Interviewer: The target is an SH3b domain-containing protein from Rhodobacterales, possibly just one domain of it: MRLLSTLFICATAALFVPQTAQAYAPDVFVVCGLDPDGDNFLAMRAGPGSDYRMLERLGPGTVVMDWERRGSWFRVSVGDVNGREGWVYSAYLCMIEDH

The starting design is a 94-residue minibinder: MLEELIELVENNAMSEKIQEKVLKYFESELEKIEKLGGFNSEVQHAKNDFYVKLNIFSVAVQMGFSDEKLKKKFKEMVEAFQKLLEELEKQASQ

Predicted starting complex, target first:
């Protein structure tokens, strides 16, 4: 009689699968709203804040995908899912929406 | 010609062939404009807006947006381009 051991294994495995509460596909953005009379770039930084080291300057229209948000700072990848990563201030991001 | 491209997009489905023609046209025009240099503030603002709209259209193509939505993004890109040309003409006449 092997039915009882099979049921026990199946039930316990299903109960311990971790679930992510916010496992959505990343949104796609472009860098927008920069002032060409100012610096005309969005700083991509090593962390979520203006006092983190700047890694790269992102120009108008740069495409990014977001992966994490901490307040107004988004962790993004540049160009695609495997692009260079860093943190940007979200006020200069415009979402590309399929509406 | 821009007018011919607008007619093509308005009268046909946004096929891969038409998408390619649109992108090649605007990328070529942007390249010509960038070589001019010496842009005043109004031209720089219009140029930034056109960059944004061109890249939105390009991404919308890659994401497989519907014909209706691609045409909406195309219209927004054309409007930004026409504004850029307007500001360039204003600058050149000063």
């Amino acid at each position: 009689m092997r039915l009882l051991s099979t049921l026990f294994i199946c039930a316990t495995a299903a109960l311990f699968v971790p679930q992510t509460a916010q496992a959505y596909a990343p949104d796609v953005f472009v860098v927008c709203g920069l002032d060409p009379d100012g610096d005309n770039f969005l700083a991509m930084r090593a962390g979520p804040g203006s006092d983190y080291r700047m890694l790269e300057r992102l120009g108008p229209g740069t495409v990014v995908m977001d992966w994490e948000r901490r307040g107004s700072w988004f962790r993004v990848s540049v160009g695609d899912v495997n692009g260079r990563e860093g943190w940007v201030y979200s006020a200069y991001l415009c979402m590309i929406e399929d509406h | 010609m821009l007018e011919e491209l607008i007619e093509l997009v308005e009268n046909n489905a946004m096929s891969e062939k038409i998408q390619e023609k649109v992108l090649k046209y605007f990328e070529s025009e942007l390249e010509k404009i960038e070589k001019l240099g010496g842009f005043n503030s109004e031209v720089q603002h219009a140029k930034n807006d056109f960059y944004v709209k061109l890249n939105i259209f390009s991404v919308a193509v890659q994401m497989g947006f519907s014909d209706e939505k691609l045409k909406k993004k195309f219209k927004e890109m054309v409007e930004a381009f026409q504004k850029l040309l307007e500001e360039l003409e204003k600058q050149a006449s000063q």

How does it sit?

Designer: Mostly along helix 3. Its S41, Q44, H45 and N48 meet target loop residues P36, D37 and N40. Further along, binder V52, I56, V59 and M63 cover a hydrophobic target patch of V28, V30, C32, V63 and I96. Binder F65 and K69 reach the target's acidic tail. These structures, and the effects of each sequence change, are inferred by computation rather than measured.

Interviewer: Binder loop residue F65 rests against target I96, E97 and D98. Is F65Y predicted to gain affinity?

Designer: No, predicted affinity falls sharply. Tyrosine keeps only the E97 contact. Its added hydroxyl may be awkward to accommodate here.

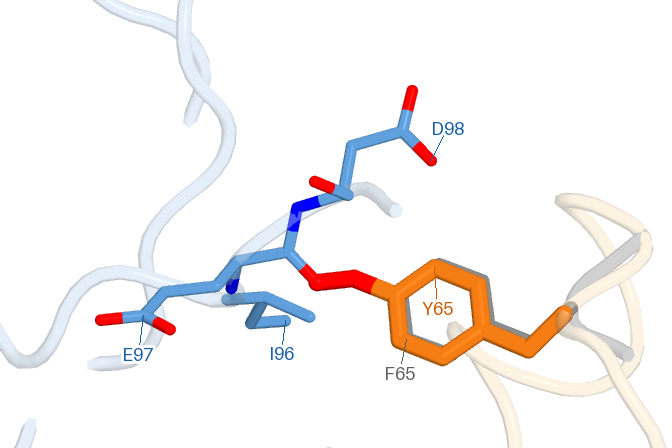
F65Y beside target I96, E97 and D98, with the old side chain gray, the new one orange and target residues blue. Throughout, dashed lines are the polar contacts of just the one model drawn; the discussion ignores those that don't recur across predictions.

Interviewer: V59, in helix 3, touches target V63 and I96. Is modelled binding diminished in V59E/F65Y?

Designer: Yes, greatly, and the binder cannot be placed reliably. Burying glutamate among hydrophobic residues is probably costly, though F65Y already hurts alone.

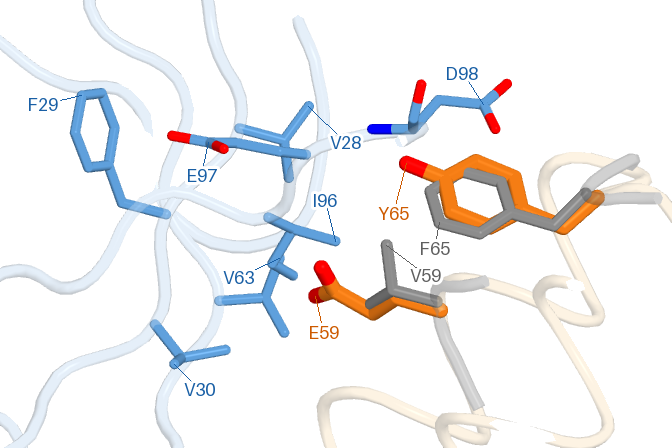
V59E/F65Y laid onto the parent's pose, near target V63, I96, E97 and D98.

Interviewer: N48 hydrogen-bonds to target N40 and touches P60. True or false: N48F/V59W is expected to favor binding.

Designer: False; it is expected to disfavor binding strongly. F48 spreads over target L34, P36, N40 and P60 without the hydrogen bond. W59 reaches target V28, while binder M63 loses V28 and F65 loses I96, so tryptophan may crowd its neighbors.

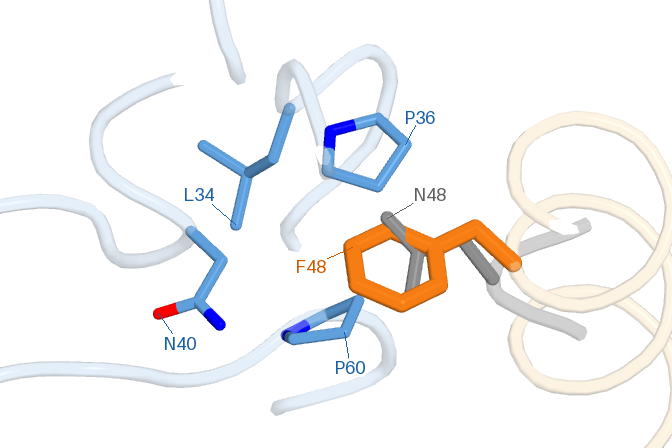
N48F among target L34, P36, N40 and P60.

Interviewer: K69, in helix 4, makes a salt bridge and a backbone hydrogen bond with target D98. Binder N12 and Y25 have no steady contact. Does N12G/Y25F/K69Q raise predicted affinity?

Designer: Yes, and it becomes the parent sequence, the design that subsequent edits build on. Q69 touches target D98 and bonds to H99's backbone. Binder S66 now hydrogen-bonds to D98, and K73 to target E97's backbone. This network may outweigh the salt bridge, though the two edits away from the interface could contribute.

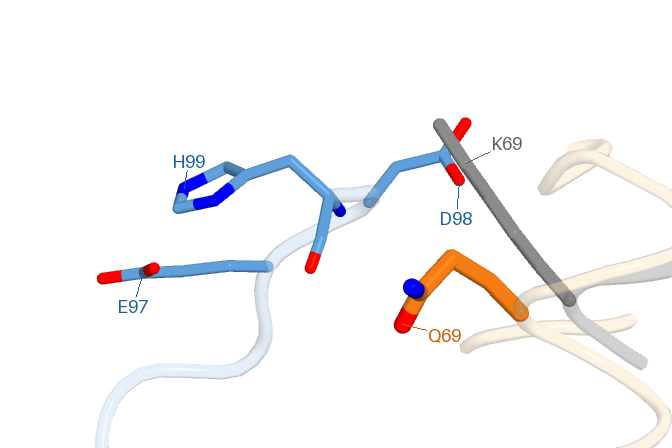
K69Q beside target E97, D98 and H99.

Interviewer: In helix 3, S41 hydrogen-bonds to target D37 and H45 touches P36. Is predicted binding diminished in S41E/H45K/Q69E, which also replaces that new glutamine?

Designer: Yes, severely. E41 lies near target D37 and E69 near D98, so like charges probably repel at both ends of the interface. K45 only grazes target P36.

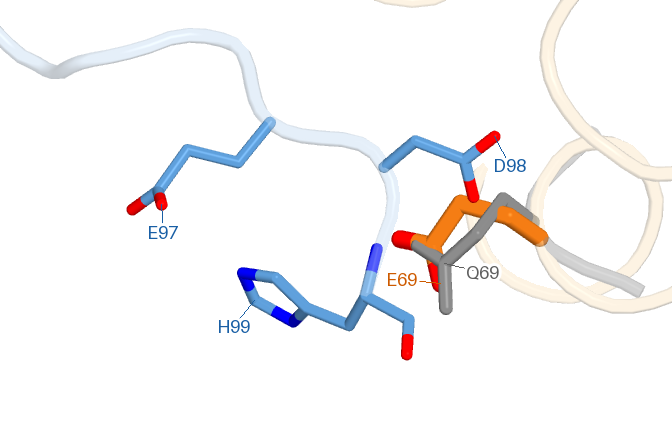
Q69E beside target E97, D98 and H99.

Interviewer: Helix 3's N55 bonds to target G61's backbone, while S41 and loop residue S66 bond to the target's aspartates. True or false: S41R/N55H/S66K should favor binding in the prediction.

Designer: False; it fares much worse. R41 gains a salt bridge with target D37, but H55 loses the backbone bond, K66 hardly reaches D98, and binder K73 releases E97. Complementary charge apparently cannot repay those hydrogen bonds.

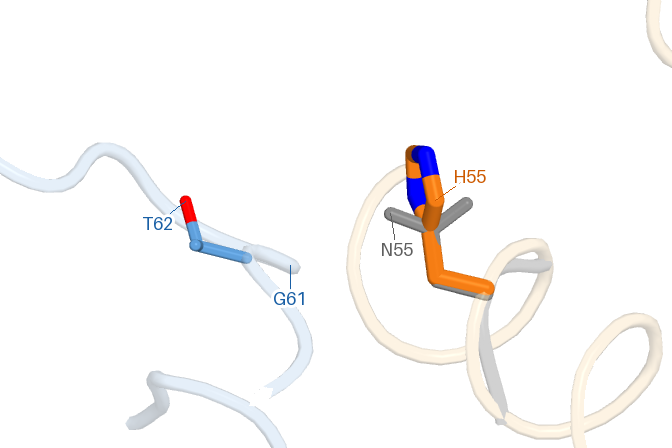
N55H beside target G61 and T62.

Interviewer: In helix 3, Q44 touches target P36, and I56 touches target V30 and I96. Does Q44N/I56L gain modelled affinity?

Designer: No, it loses a great deal. Both replacements keep their partners, yet binder V52 loses target P60 and S66 loses its bonds to D98. Leucine's different branching might shift the helix, but the edits aren't separated.

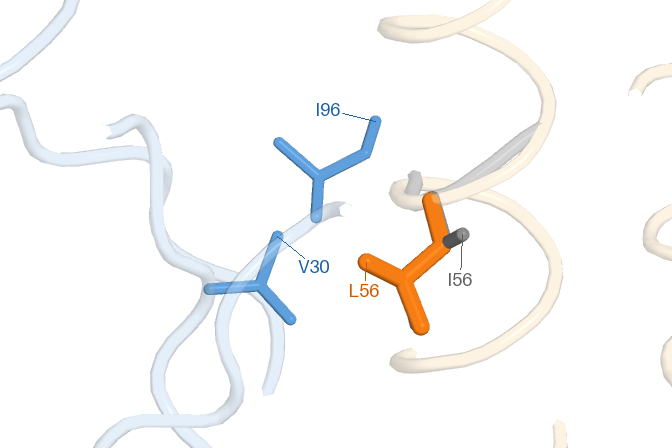
I56L against target V30 and I96.

Interviewer: K73, in helix 4, bonds to target E97's backbone. Is binding expected to diminish with K73Y?

Designer: No; predicted binding is enhanced, and the edit joins the parent sequence. Tyrosine keeps that bond and adds contact with target I96. A ring bearing a hydroxyl plausibly suits this boundary between hydrophobic and polar surfaces.

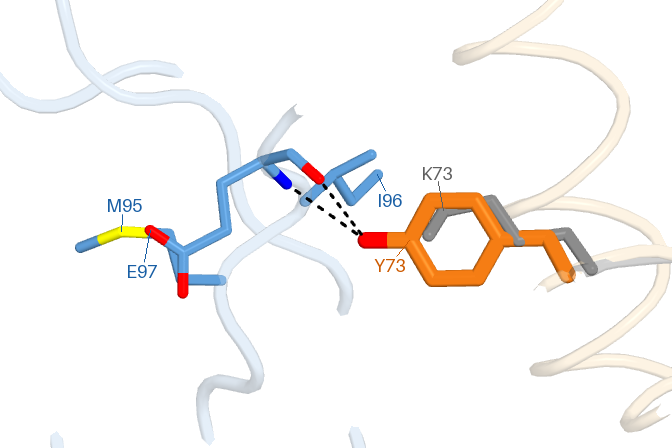
K73Y beside target M95, I96 and E97.

Interviewer: Q69 meets target D98 and H99, while binder K24 and G64 have no steady contact. True or false: K24D/G64N/Q69K would favor modelled binding.

Designer: False; it would disfavor it. K69 bonds to the backbone of target E97 and H99 without recovering its salt bridge, and binder Y73 loses I96. Replacing glycine might also strain the binder's loop.

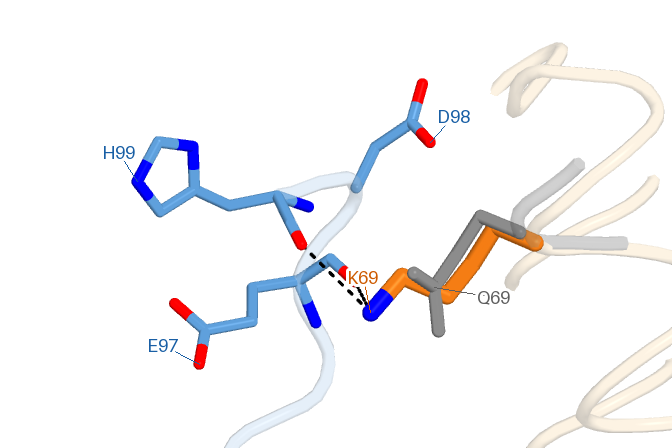
Q69K beside target E97, D98 and H99.

Interviewer: What about N48F alone, replacing the hydrogen-bond partner of target N40? Is that a predicted gain?

Designer: No, predicted affinity drops. The ring again covers target L34, P36, N40 and P60, and binder Y73 loses I96. The wider contact seems a poor trade for asparagine's hydrogen bond.

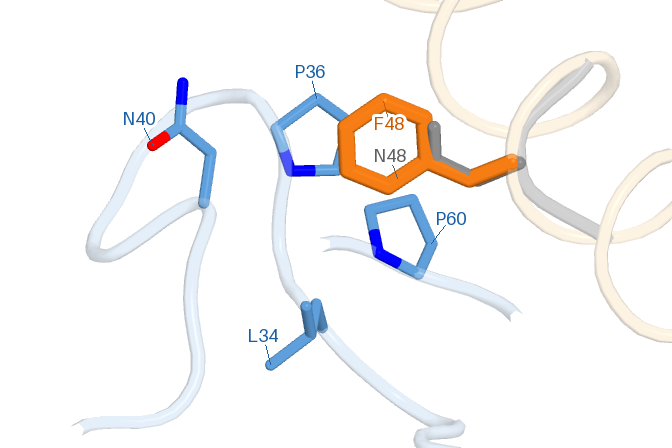
N48F alone, among target L34, P36, N40 and P60.

Interviewer: In helix 3, Y51 lies against target P60 and G61, and Q62 has no steady contact. Is computed binding diminished in Y51I/Q62V?

Designer: No; it is enhanced, and both edits enter the parent sequence. I51 only brushes P60 and G61, V62 has no steady partner, and binder Y73 loses target I96. The contacts don't explain this gain.

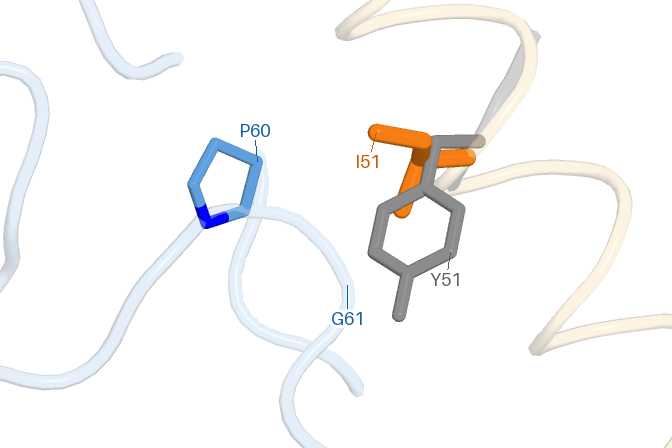
Y51I beside target P60 and G61.

Interviewer: True or false: N55I, replacing the residue bonded to target G61's backbone, is predicted to favor binding.

Designer: False; it is strongly disfavored. I55 makes no steady contact, binder V59 loses target V63, and Q69 loses its bond to H99. Isoleucine's side chain cannot hydrogen-bond, so the helix has probably lost an anchor.

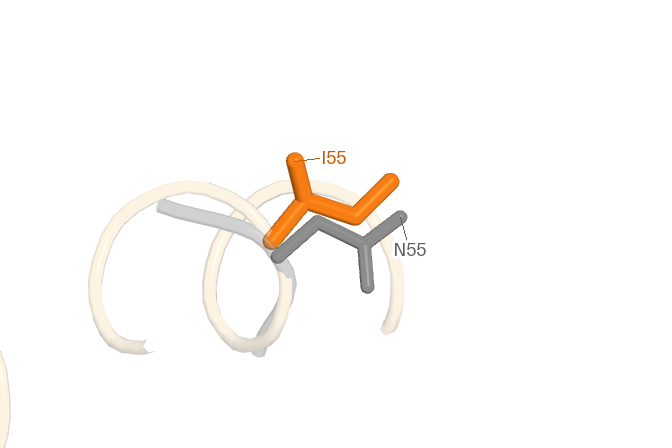
N55I with the old binder laid onto the new pose, and no target residue close enough to draw.

Interviewer: Binder V62 has no steady partner, and F65 still spans target I96, E97 and D98. Does V62A/F65E improve expected affinity?

Designer: No, it reduces it. E65 only skims the tail, binder S66 loses its bonds to D98, and M63 exchanges target V28 for D98. Glutamate likely makes a poor substitute for a ring beside acidic residues.

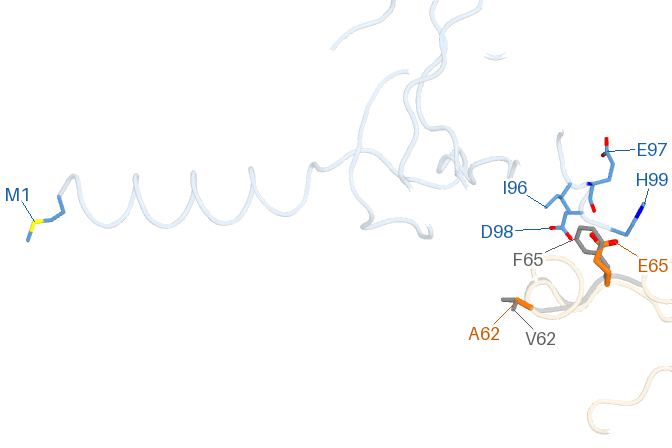
V62A/F65E near target M1, I96, E97, D98 and H99.

Interviewer: Binder M63 now touches target M1 and V28, Q44 touches target P36, and V59 touches target V63 and I96. Is predicted binding diminished in Q44M/V59L/M63W?

Designer: Yes, greatly. M44 and L59 keep their partners, and W63 touches target V28 and M65. Binder F65 loses E97, however, and S66 its bonds to D98. The extra bulk may displace the adjoining loop.

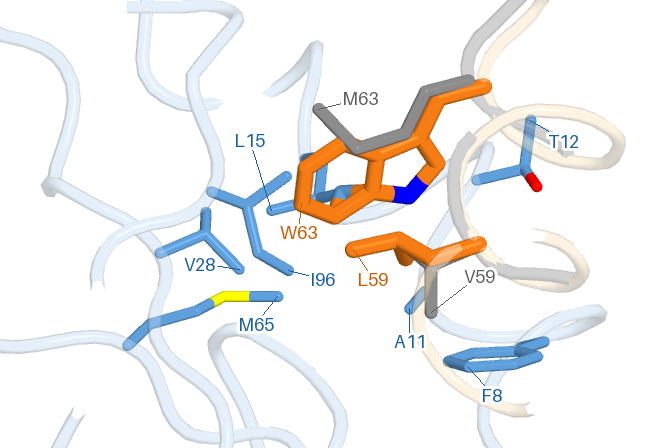
V59L/M63W near target V28, M65 and I96, with the old binder laid onto the new pose.

Interviewer: Tyrosine can hydrogen-bond, as N55 does with target G61. True or false: N55Y would favor computed binding.

Designer: False; it fares far worse, with no trustworthy placement. Taken with histidine and isoleucine, this suggests the site needs asparagine's compact shape as well as its polarity.

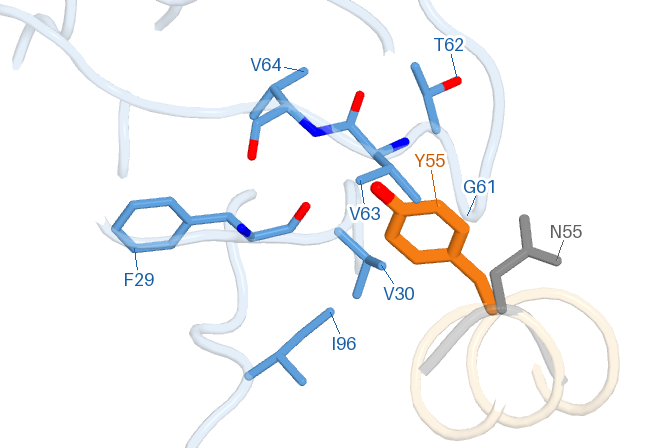
N55Y laid onto the parent's pose, near target V30, G61, T62 and V63.

Interviewer: Q44I/M63V/F65R changes the residues meeting target P36, V28 and the tail, respectively. Is it a predicted gain?

Designer: No, a large loss, and the binding arrangement becomes uncertain. Shortening M63 and removing F65's ring may strip away hydrophobic contact, but no single edit can be blamed.

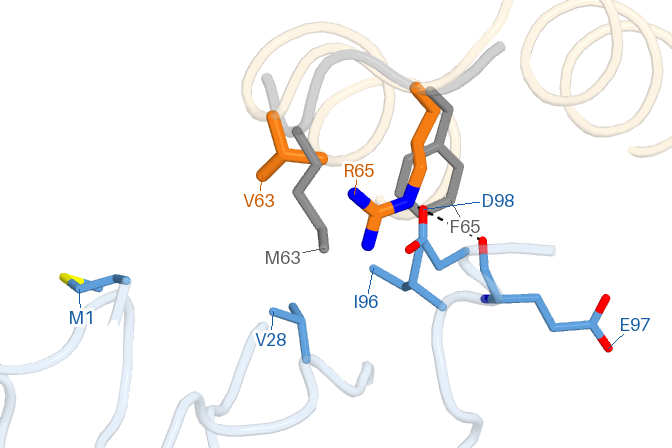
M63V/F65R near target M1, V28, I96, E97 and D98.

Interviewer: Helix 3's V52 touches target C32 and P60, I56 covers V30 and I96, and Q69 bonds to H99. Is modelled binding diminished in V52I/I56L/Q69M?

Designer: Yes, steeply. L56 keeps its partners, but I52 loses target P60, M69 loses the H99 bond, and binder S66 loses its bonds to D98. Both trials containing I56L show those S66 and P60 losses, hinting that shape matters at 56.

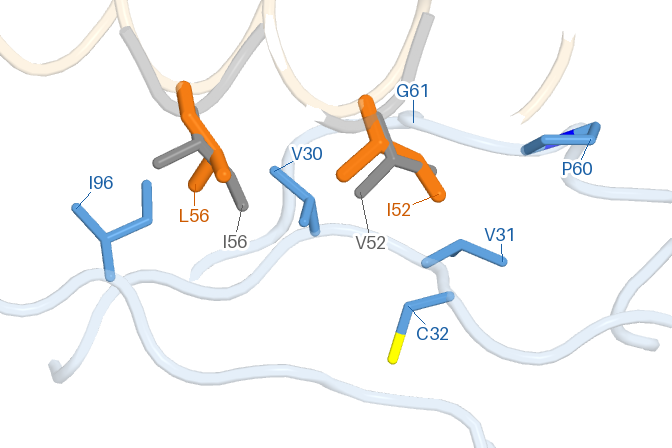
V52I/I56L near target V30, C32, P60 and I96.

Interviewer: Binder I56 and F65 both touch target I96, and Y73 bonds to E97's backbone. True or false: I56M/F65Y/Y73D is expected to favor binding.

Designer: False; it is expected to weaken it. M56 keeps its partners, and this time Y65 holds the tail and bonds to target I96's backbone. But D73 has no steady contact, binder V52 loses P60, and M63 loses V28. Aspartate is probably too short, and its charge unwelcome near E97.

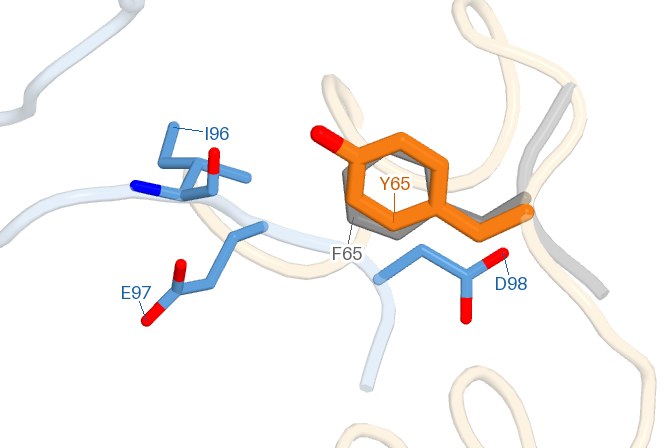
F65Y beside target I96, E97 and D98.

Interviewer: Which design comes out best overall?

Designer: The one carrying N12G/Y25F/Y51I/Q62V/K69Q/K73Y, with a confidently modelled interface and far better predicted binding than the start: MLEELIELVENGAMSEKIQEKVLKFFESELEKIEKLGGFNSEVQHAKNDFIVKLNIFSVAVVMGFSDEQLKKYFKEMVEAFQKLLEELEKQASQ

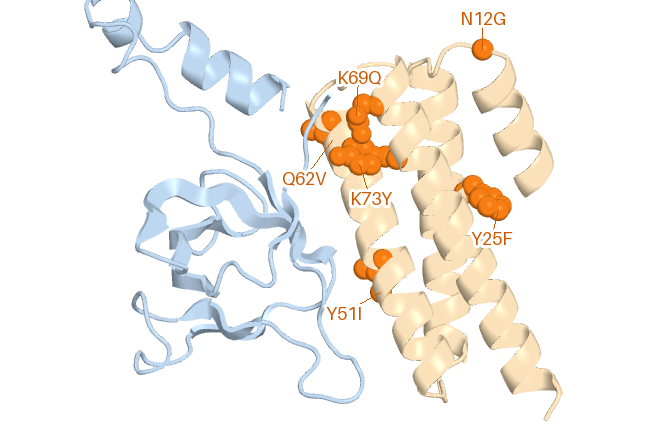
The whole final complex, target pale blue and binder pale orange, with side chains that differ from the start as orange spheres.

Interviewer: What does this target want from a binder?

Designer: The predictions favor closely fitted hydrophobic side chains over the target's V28, V30, C32, V63 and I96: binder V52, I56, V59 and M63, with phenylalanine at 65. That preference comes mostly from combined edits. Single edits support asparagine at 48 for target N40, asparagine at 55 for G61's backbone, and tyrosine at 73 for E97's backbone.

Near the target's aspartates, the predictions favor neutral hydrogen-bonding residues: binder S41 for D37, and S66 and Q69 for D98 and H99. They argue against acids facing those aspartates, added bulk or charge in the hydrophobic patch, and giving up a well-placed hydrogen bond for a larger contact surface.